Target, a DUF3775 domain-containing protein from Planctomycetota: MTLSEVVGEIIRLGDASRAYWDRELPKDHPHYPLILDGEKQTPPPPEDAQILSILESLPEAQIYAVALLMYLGRGDFAADRIPSAIPRVKKMLPTKDLAIDQIMSQTALAEYLADAVAEARRRRIDLDDLASCDAVAVN

Starting design, a 75-residue minibinder: MLKLESIEDVKEALEEFLKSEGSSDEAQVALEDILNFLLNNEEVSPEIKKQVKFFLRGGKDGGLKFAEYLLSELE

Co-folded model of the target and the binder:
Amino acid sequence: MTLSEVVGEIIRLGDASRAYWDRELPKDHPHYPLILDGEKQTPPPPEDAQILSILESLPEAQIYAVALLMYLGRGDFAADRIPSAIPRVKKMLPTKDLAIDQIMSQTALAEYLADAVAEARRRRIDLDDLASCDAVAVN
Amino acid sequence: MLKLESIEDVKEALEEFLKSEGSSDEAQVALEDILNFLLNNEEVSPEIKKQVKFFLRGGKDGGLKFAEYLLSELE
């Protein structure tokens, strides 16, 4: 799968997951944001496991590209700084597992990725070139 | 992205989040960074981590109430 296809699928699954949590969580947890004693946690939807499976199947370079796009959509940096941002992301998330954990913890993952794709298109940035970056030594 | 190195840094960031009333995209991003730091910190109790994981599932609602909870628990 190309990075563009991967990101598109993660956006689809993340939107479905967001819709599930918006619908189901208030039914079981009227005291959100806290879980009170005796409350049963709303179970996660299968889409969360599907996103994780996709990330675990990716080449390491693609995992970091997803994390980069996530931070771009989040507004952590401007699109014209993408080449300089990759080494920073790798320093902050030095292992594949940490990068996956960070991506999976983002409440607005699908929104961030969708915003990043739109910004890249406005800037004529080829998303598939991001996945071709080799690892840079962290020193 | 916030550079957090200690629980004291987290407390300061939570206080700033509450001062700003959580009203900007930058404040929301800061809260996400705070919560991820807490999940990865060995000094943070399992109960706090459980609450953090659950809060993250509920989207952005309740961040001010949750920040107050965290400051109280980290005191």

The site on the target included helical R18, W21 and L25 and a loop carrying H29, Y32, P33, L34 and I35. It also took in R74 and D76, and a stretch of polar and hydrophobic residues from R88 to Y112. All structures and outcomes here were computed rather than measured, and real binding may differ.

K60M, applied to a loop of the starting binder, yielded a variant predicted to bind more tightly. The starting design could not be placed reliably on the target, whereas M60 lay against target T107 and made a backbone hydrogen bond to target Y32. An uncharged, flexible side chain may have suited this spot better than lysine, though there were no earlier contacts to compare. This variant became the parent sequence.

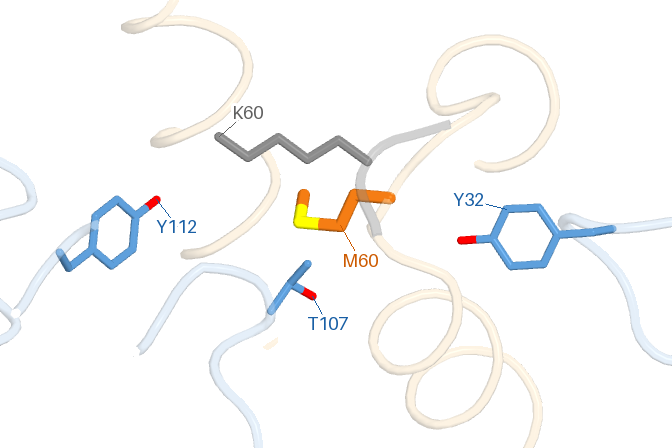
K60M with target Y32, T107 and Y112, showing the old side chain in gray, the new one in orange and target residues in blue. In every panel, a dashed line is a polar contact in that particular model; only those that persist from model to model count as bonds in the text.

Given R57Q in helix 3, the variant was expected to fall short of the parent sequence. Both residues rested on target W21 and made a backbone hydrogen bond to target R18, and glutamine added a hydrogen bond to W21. Elsewhere, target D76 gained a backbone hydrogen bond with binder M1 but also came close to binder D33. Those like charges may have carried a cost, but the contacts gave no clear explanation. R57 stayed.

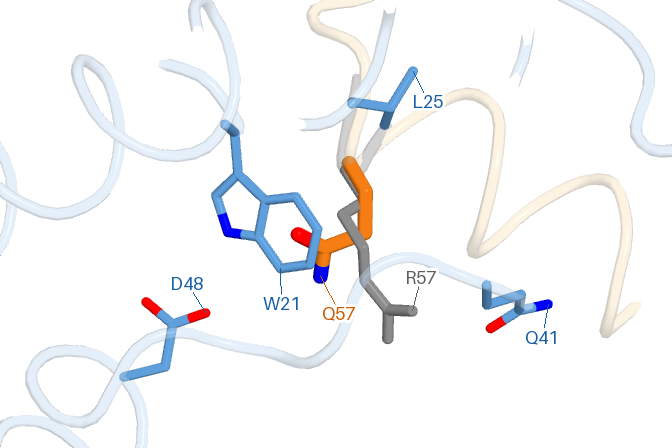
R57Q with target W21, L25, Q41 and D48.

L56R, in helix 3, seemed not to matter for predicted binding. Leucine had made a backbone hydrogen bond to target T107, while arginine leaned on target S105 and bonded to its backbone. Binder M1 and Q51 gained contacts with target D76 and L34, respectively, but binder E32 lost its salt bridge to target R74. Gains and losses may have cancelled, and the substitution was not kept.

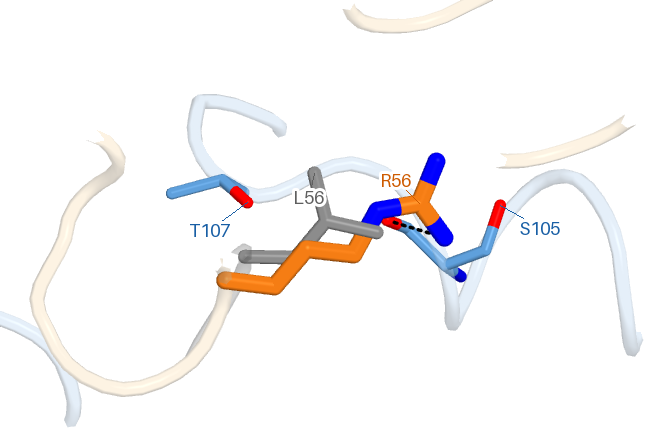
L56R with target S105 and T107.

Modelled binding after F54R, in helix 3, was far worse than that of the parent sequence. The phenylalanine had nestled among target L25, H29, Y32, P33, L34 and I35, and with arginine the binder no longer had a reliable placement. This largely hydrophobic pocket probably could not compensate a charged group for the water it would have to shed. F54 was retained.

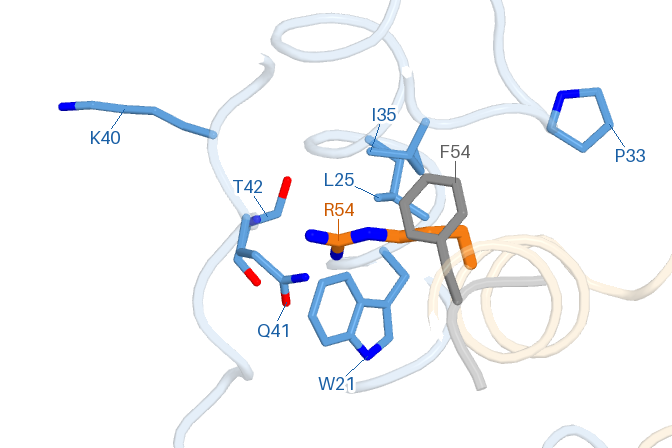
F54R with target W21, L25, P33, I35, K40, Q41 and T42.

Once M60F was made in the binder loop, the predicted interaction was undermined. Phenylalanine still touched target T107, but the backbone hydrogen bond to target Y32 disappeared, as did the contact of binder K50 with target I35. Binder M1 gained a backbone bond to target D76. The rigid ring may have displaced a loop that methionine fitted more easily, and M60 stayed.

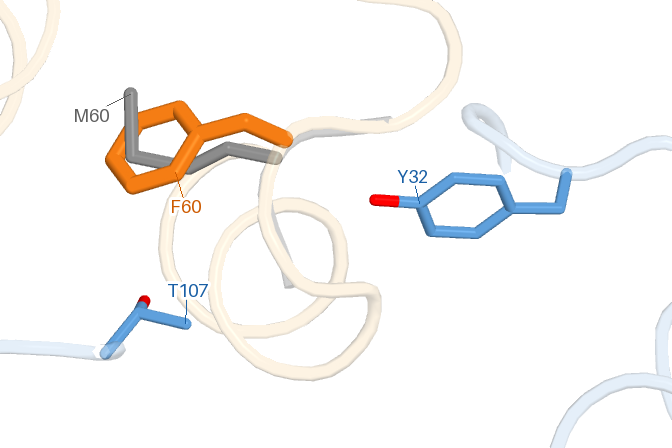
M60F with target Y32 and T107.

In the model, K3E appeared to leave the binder better at binding the target. Neither residue at this position in the N-terminal loop held a steady target contact. Binder M1 gained a backbone hydrogen bond to target D76 and binder E32 a hydrogen bond to target Q106, while binder D33 approached D76 and binder K50 left target I35. The M1 bond had also appeared in variants that did not improve, so it was not a sufficient explanation. The charge reversal may have improved longer-range electrostatics. K3E joined K60M in the parent sequence.

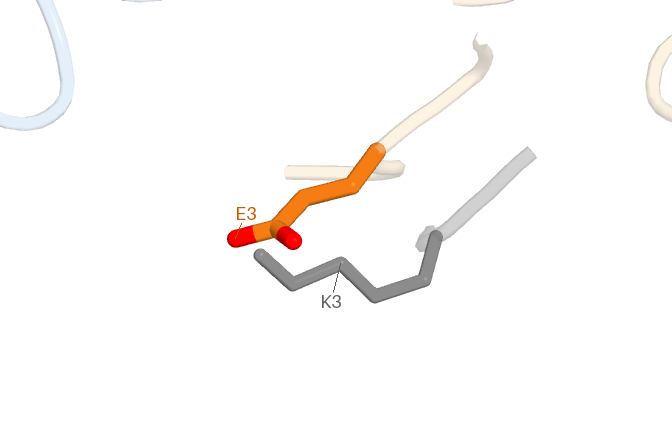
K3E, with no target residue near enough to be drawn.

L39T, applied to helix 2, yielded a looser binder in the prediction. Leucine had only grazed target S105, and threonine made no lasting contact. Binder E32 traded its hydrogen bond to target Q106 for one to the backbone of target T107 and stopped resting on target Y112. Threonine is smaller, branched near the backbone and less favorable in helices, so the cost may have arisen within the binder's own fold. L39 was retained.

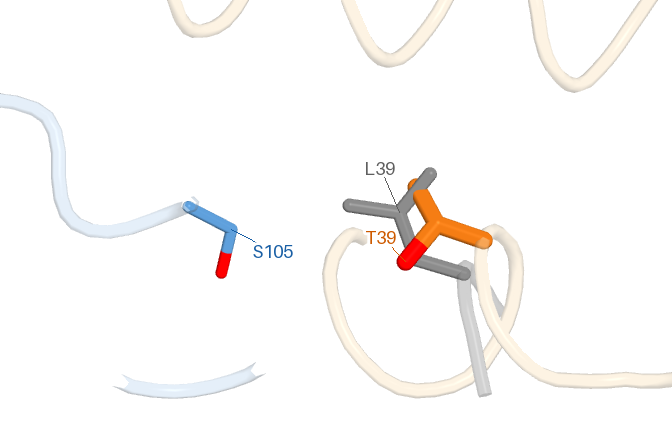
L39T with target S105.

Given E32G in helix 2, the variant was expected to equal the parent sequence. Glutamate had formed a salt bridge with target R74, hydrogen bonded to target Q106 and Y112, and lain against Y112. Glycine kept none of this. However, binder D33 and N36 gained hydrogen bonds to target Q102, and N36 another to the backbone of target D101, suggesting that neighboring polar residues could compensate. The substitution was not carried forward.

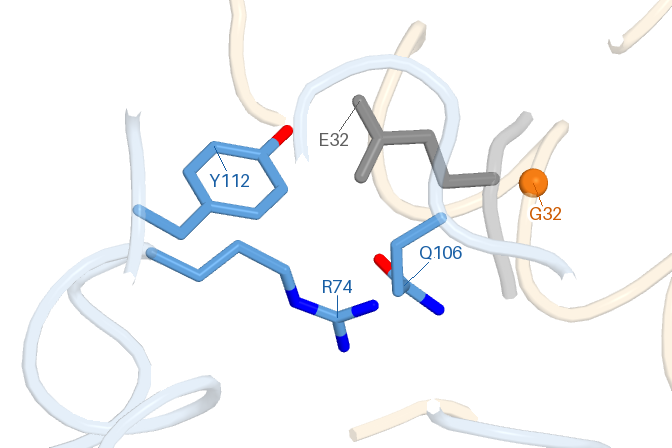
E32G with target R74, Q106 and Y112.

The loop substitution D61K seemed to make no real difference to computed binding. Aspartate had brushed target Y32 and P33. Lysine formed a salt bridge with target D22, lay against Y32 and made a backbone hydrogen bond to it. The added contacts brought no evident benefit, perhaps because pairing charges on a flexible loop costs both hydration and mobility. The parent sequence was unchanged.

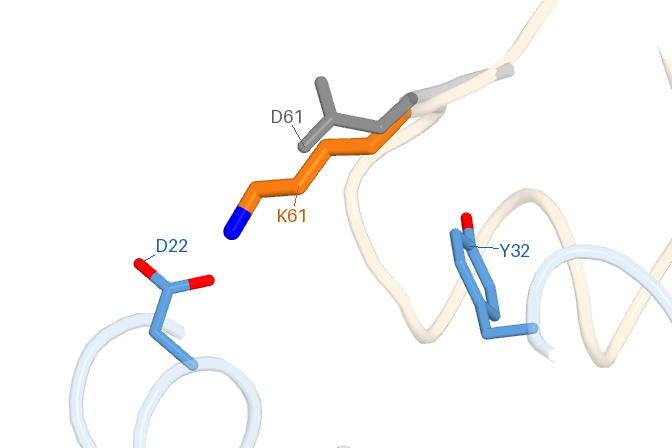
D61K with target D22 and Y32.

Predicted binding after V29A, in helix 2, was better than that of the parent sequence. Alanine sat against target R74, as valine had. Binder N36 gained a hydrogen bond to target Q102 and binder Q51 reached target L34, while binder M1 lost contact with target M92 and binder E32 its bond to target Q106. A smaller residue that favors helices may have let helix 2 settle more comfortably. V29A was carried forward with K3E and K60M.

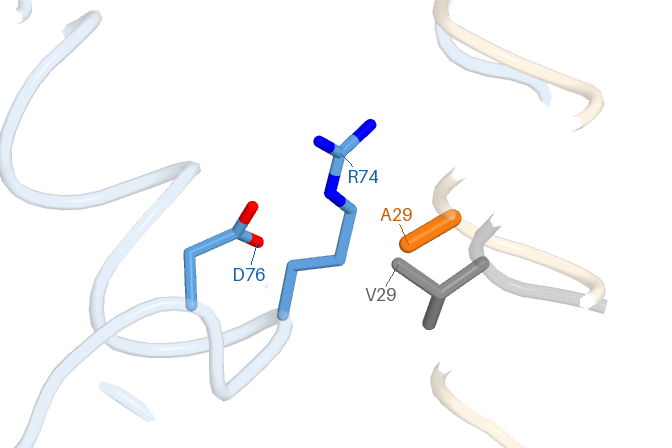
V29A with target R74 and D76.

Once L56R was made in this updated parent sequence, the modelled interaction was weakened. Arginine again replaced the backbone hydrogen bond to target T107 with contacts to target S105, and binder E32 again lost its salt bridge to target R74. This time E32 also came off target Y112, and binder N40 off target L98. New contacts from binder M1, E32 and R57 to target M92, Q106 and Q41, respectively, apparently did not make up the difference. L56 stayed.

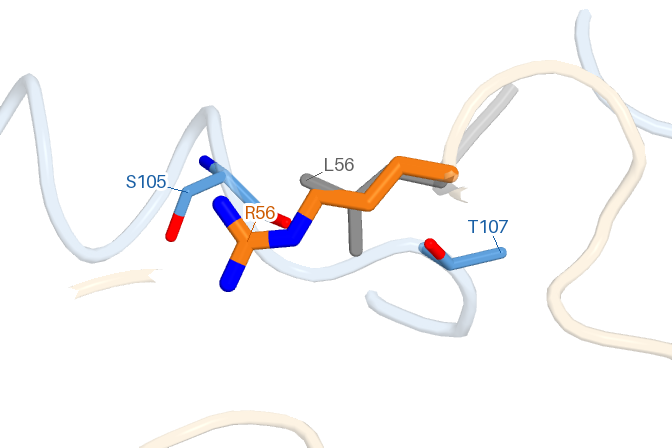
L56R with target S105 and T107.

In the model, K50Y in helix 3 appeared to leave the binder no better or worse at binding. Lysine had touched target Q41, whereas tyrosine lay on target I35. Meanwhile, binder Q51 lost its packing against I35 and binder R57 gained a hydrogen bond to Q41. The two target residues had largely changed partners, which could explain the even result. The substitution was set aside.

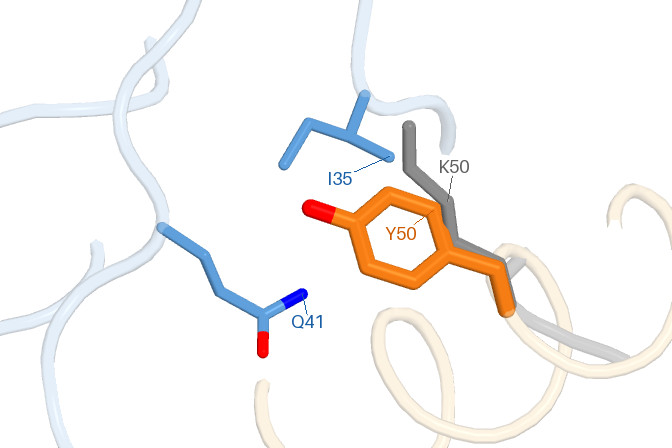
K50Y with target I35 and Q41.

N36K, applied to helix 2, yielded a variant predicted to bind far more loosely. Asparagine had rested on target Q102 and hydrogen bonded to both Q102 and S105. Lysine still touched Q102 and engaged target D101 through packing, a salt bridge and a bond to its backbone, but the original hydrogen bonds were gone and binder N40 left target L98. A short amide that both donates and accepts hydrogen bonds probably fitted here better than a long cation that only donates. N36 was retained.

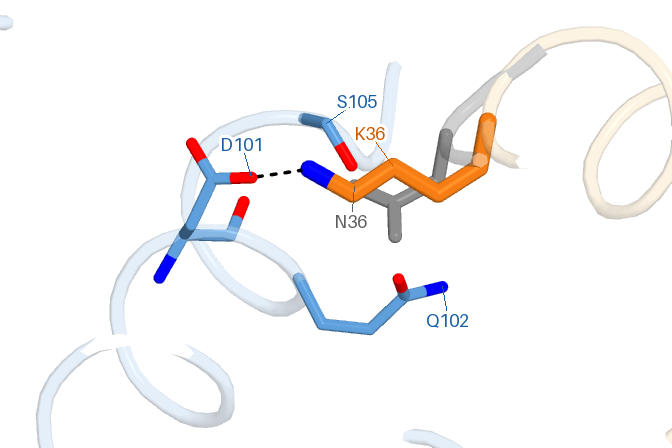
N36K with target D101, Q102 and S105.

Given L4P in the N-terminal loop, the variant was expected to fall far short of the parent sequence. Leucine had made only glancing contact with target M92, yet with proline no dependable binding arrangement emerged. That small contact did not explain so large a loss. Proline restricts the backbone and lacks an amide hydrogen, so it may have misdirected the terminus or disturbed the binder's own packing. L4 stayed.

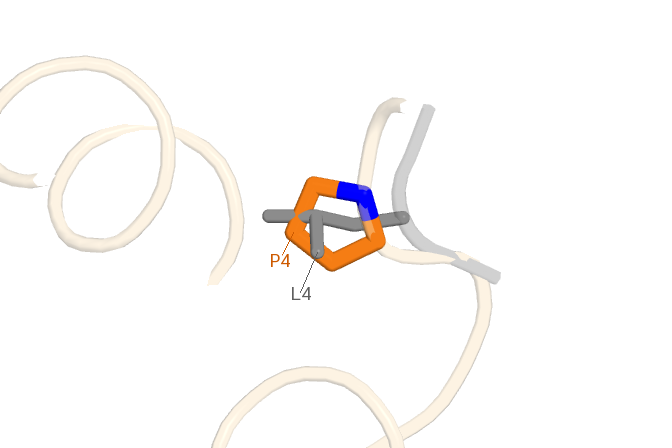
L4P, with the variant laid onto the earlier design's pose and no target residue near enough to be drawn.

G58Y, in helix 3, seemed to hurt predicted binding severely. Glycine had lightly touched target R18, L25 and Y32. Tyrosine pressed against L25 and Y32 and hydrogen bonded to the backbone of target P26, but binder F54 lost contact with L25 and binder F55 lost its backbone bond to Y32. Binder M1 also replaced binder E3 against target M92. The bulky ring probably crowded its neighbors out of their favored positions, and G58 was retained.

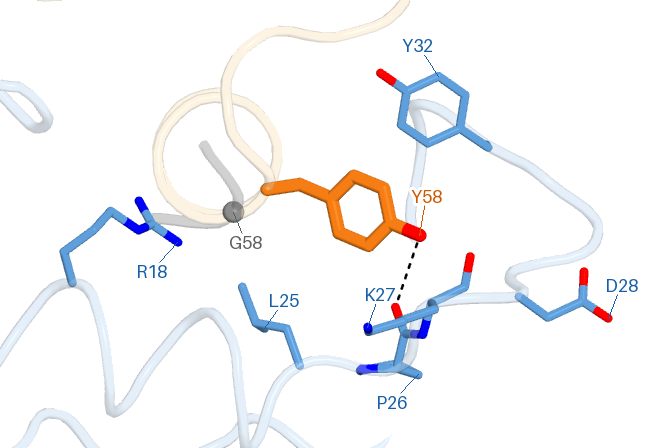
G58Y with target R18, L25, P26, K27, D28 and Y32.

Computed binding after R57Q, now made alongside K3E, V29A and K60M, was better than that of the parent sequence. Glutamine preserved arginine's backbone hydrogen bond to target R18 and its contact with target W21, and binder Q51 stopped packing against target I35. These contacts did not explain the gain. The same helix 3 substitution had been unfavorable before K3E and V29A, so its effect apparently depended on the surrounding sequence. It was kept.

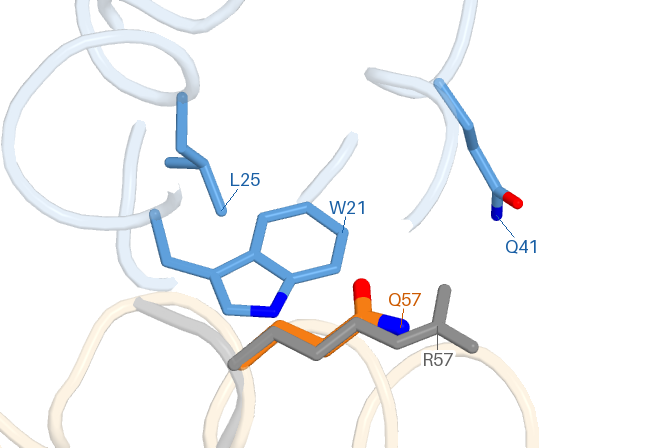
R57Q with target W21, L25 and Q41.

The best design overall carried K3E, V29A, R57Q and K60M, had a confidently modelled interface, and was predicted to bind far better than the start: MLELESIEDVKEALEEFLKSEGSSDEAQAALEDILNFLLNNEEVSPEIKKQVKFFLQGGMDGGLKFAEYLLSELE

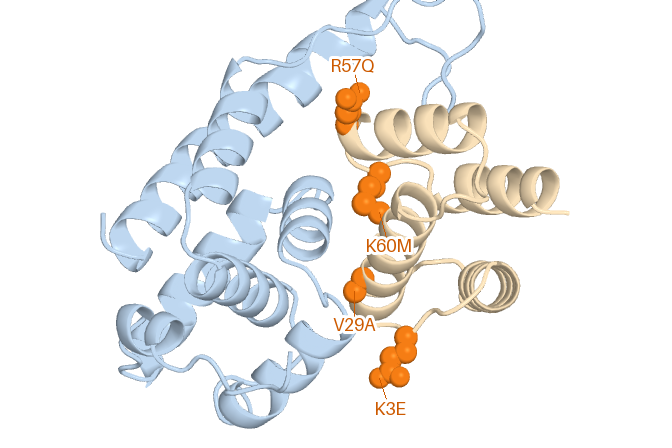
The whole final complex, with the target in pale blue, the binder in pale orange and the side chains that differ from the start as orange spheres.

Against this target, the predictions favored a hydrophobic grip on the loop from H29 to I35. Binder F54 filled the pocket there, while binder F55, F66 and Y69, none of them varied, added aromatic contacts along target Y32, P33 and L34. Nearby in the binder, the predictions preferred tiny glycine at 58 and flexible methionine at 60, against target T107. Leucine at 56 matched or beat arginine, and glutamine at 57 was favored only in the later background.

Along binder helix 2, the predictions favored a small residue at 29 beside target R74, a short amide at 36 for target Q102 and S105, and leucine over threonine at 39. Binder E32 and D33 both paired with R74 in the final complex, although E32 had been replaceable when tested. At the N-terminus, binder M1 lay among target Y71, D76, R88 and V89, and the preferred acidic residue at 3 ultimately paired with target R88. The changes most disfavored were arginine at 54, bulk at 58, lysine at 36 and proline at 4, and an added salt bridge was no assurance of better predicted binding.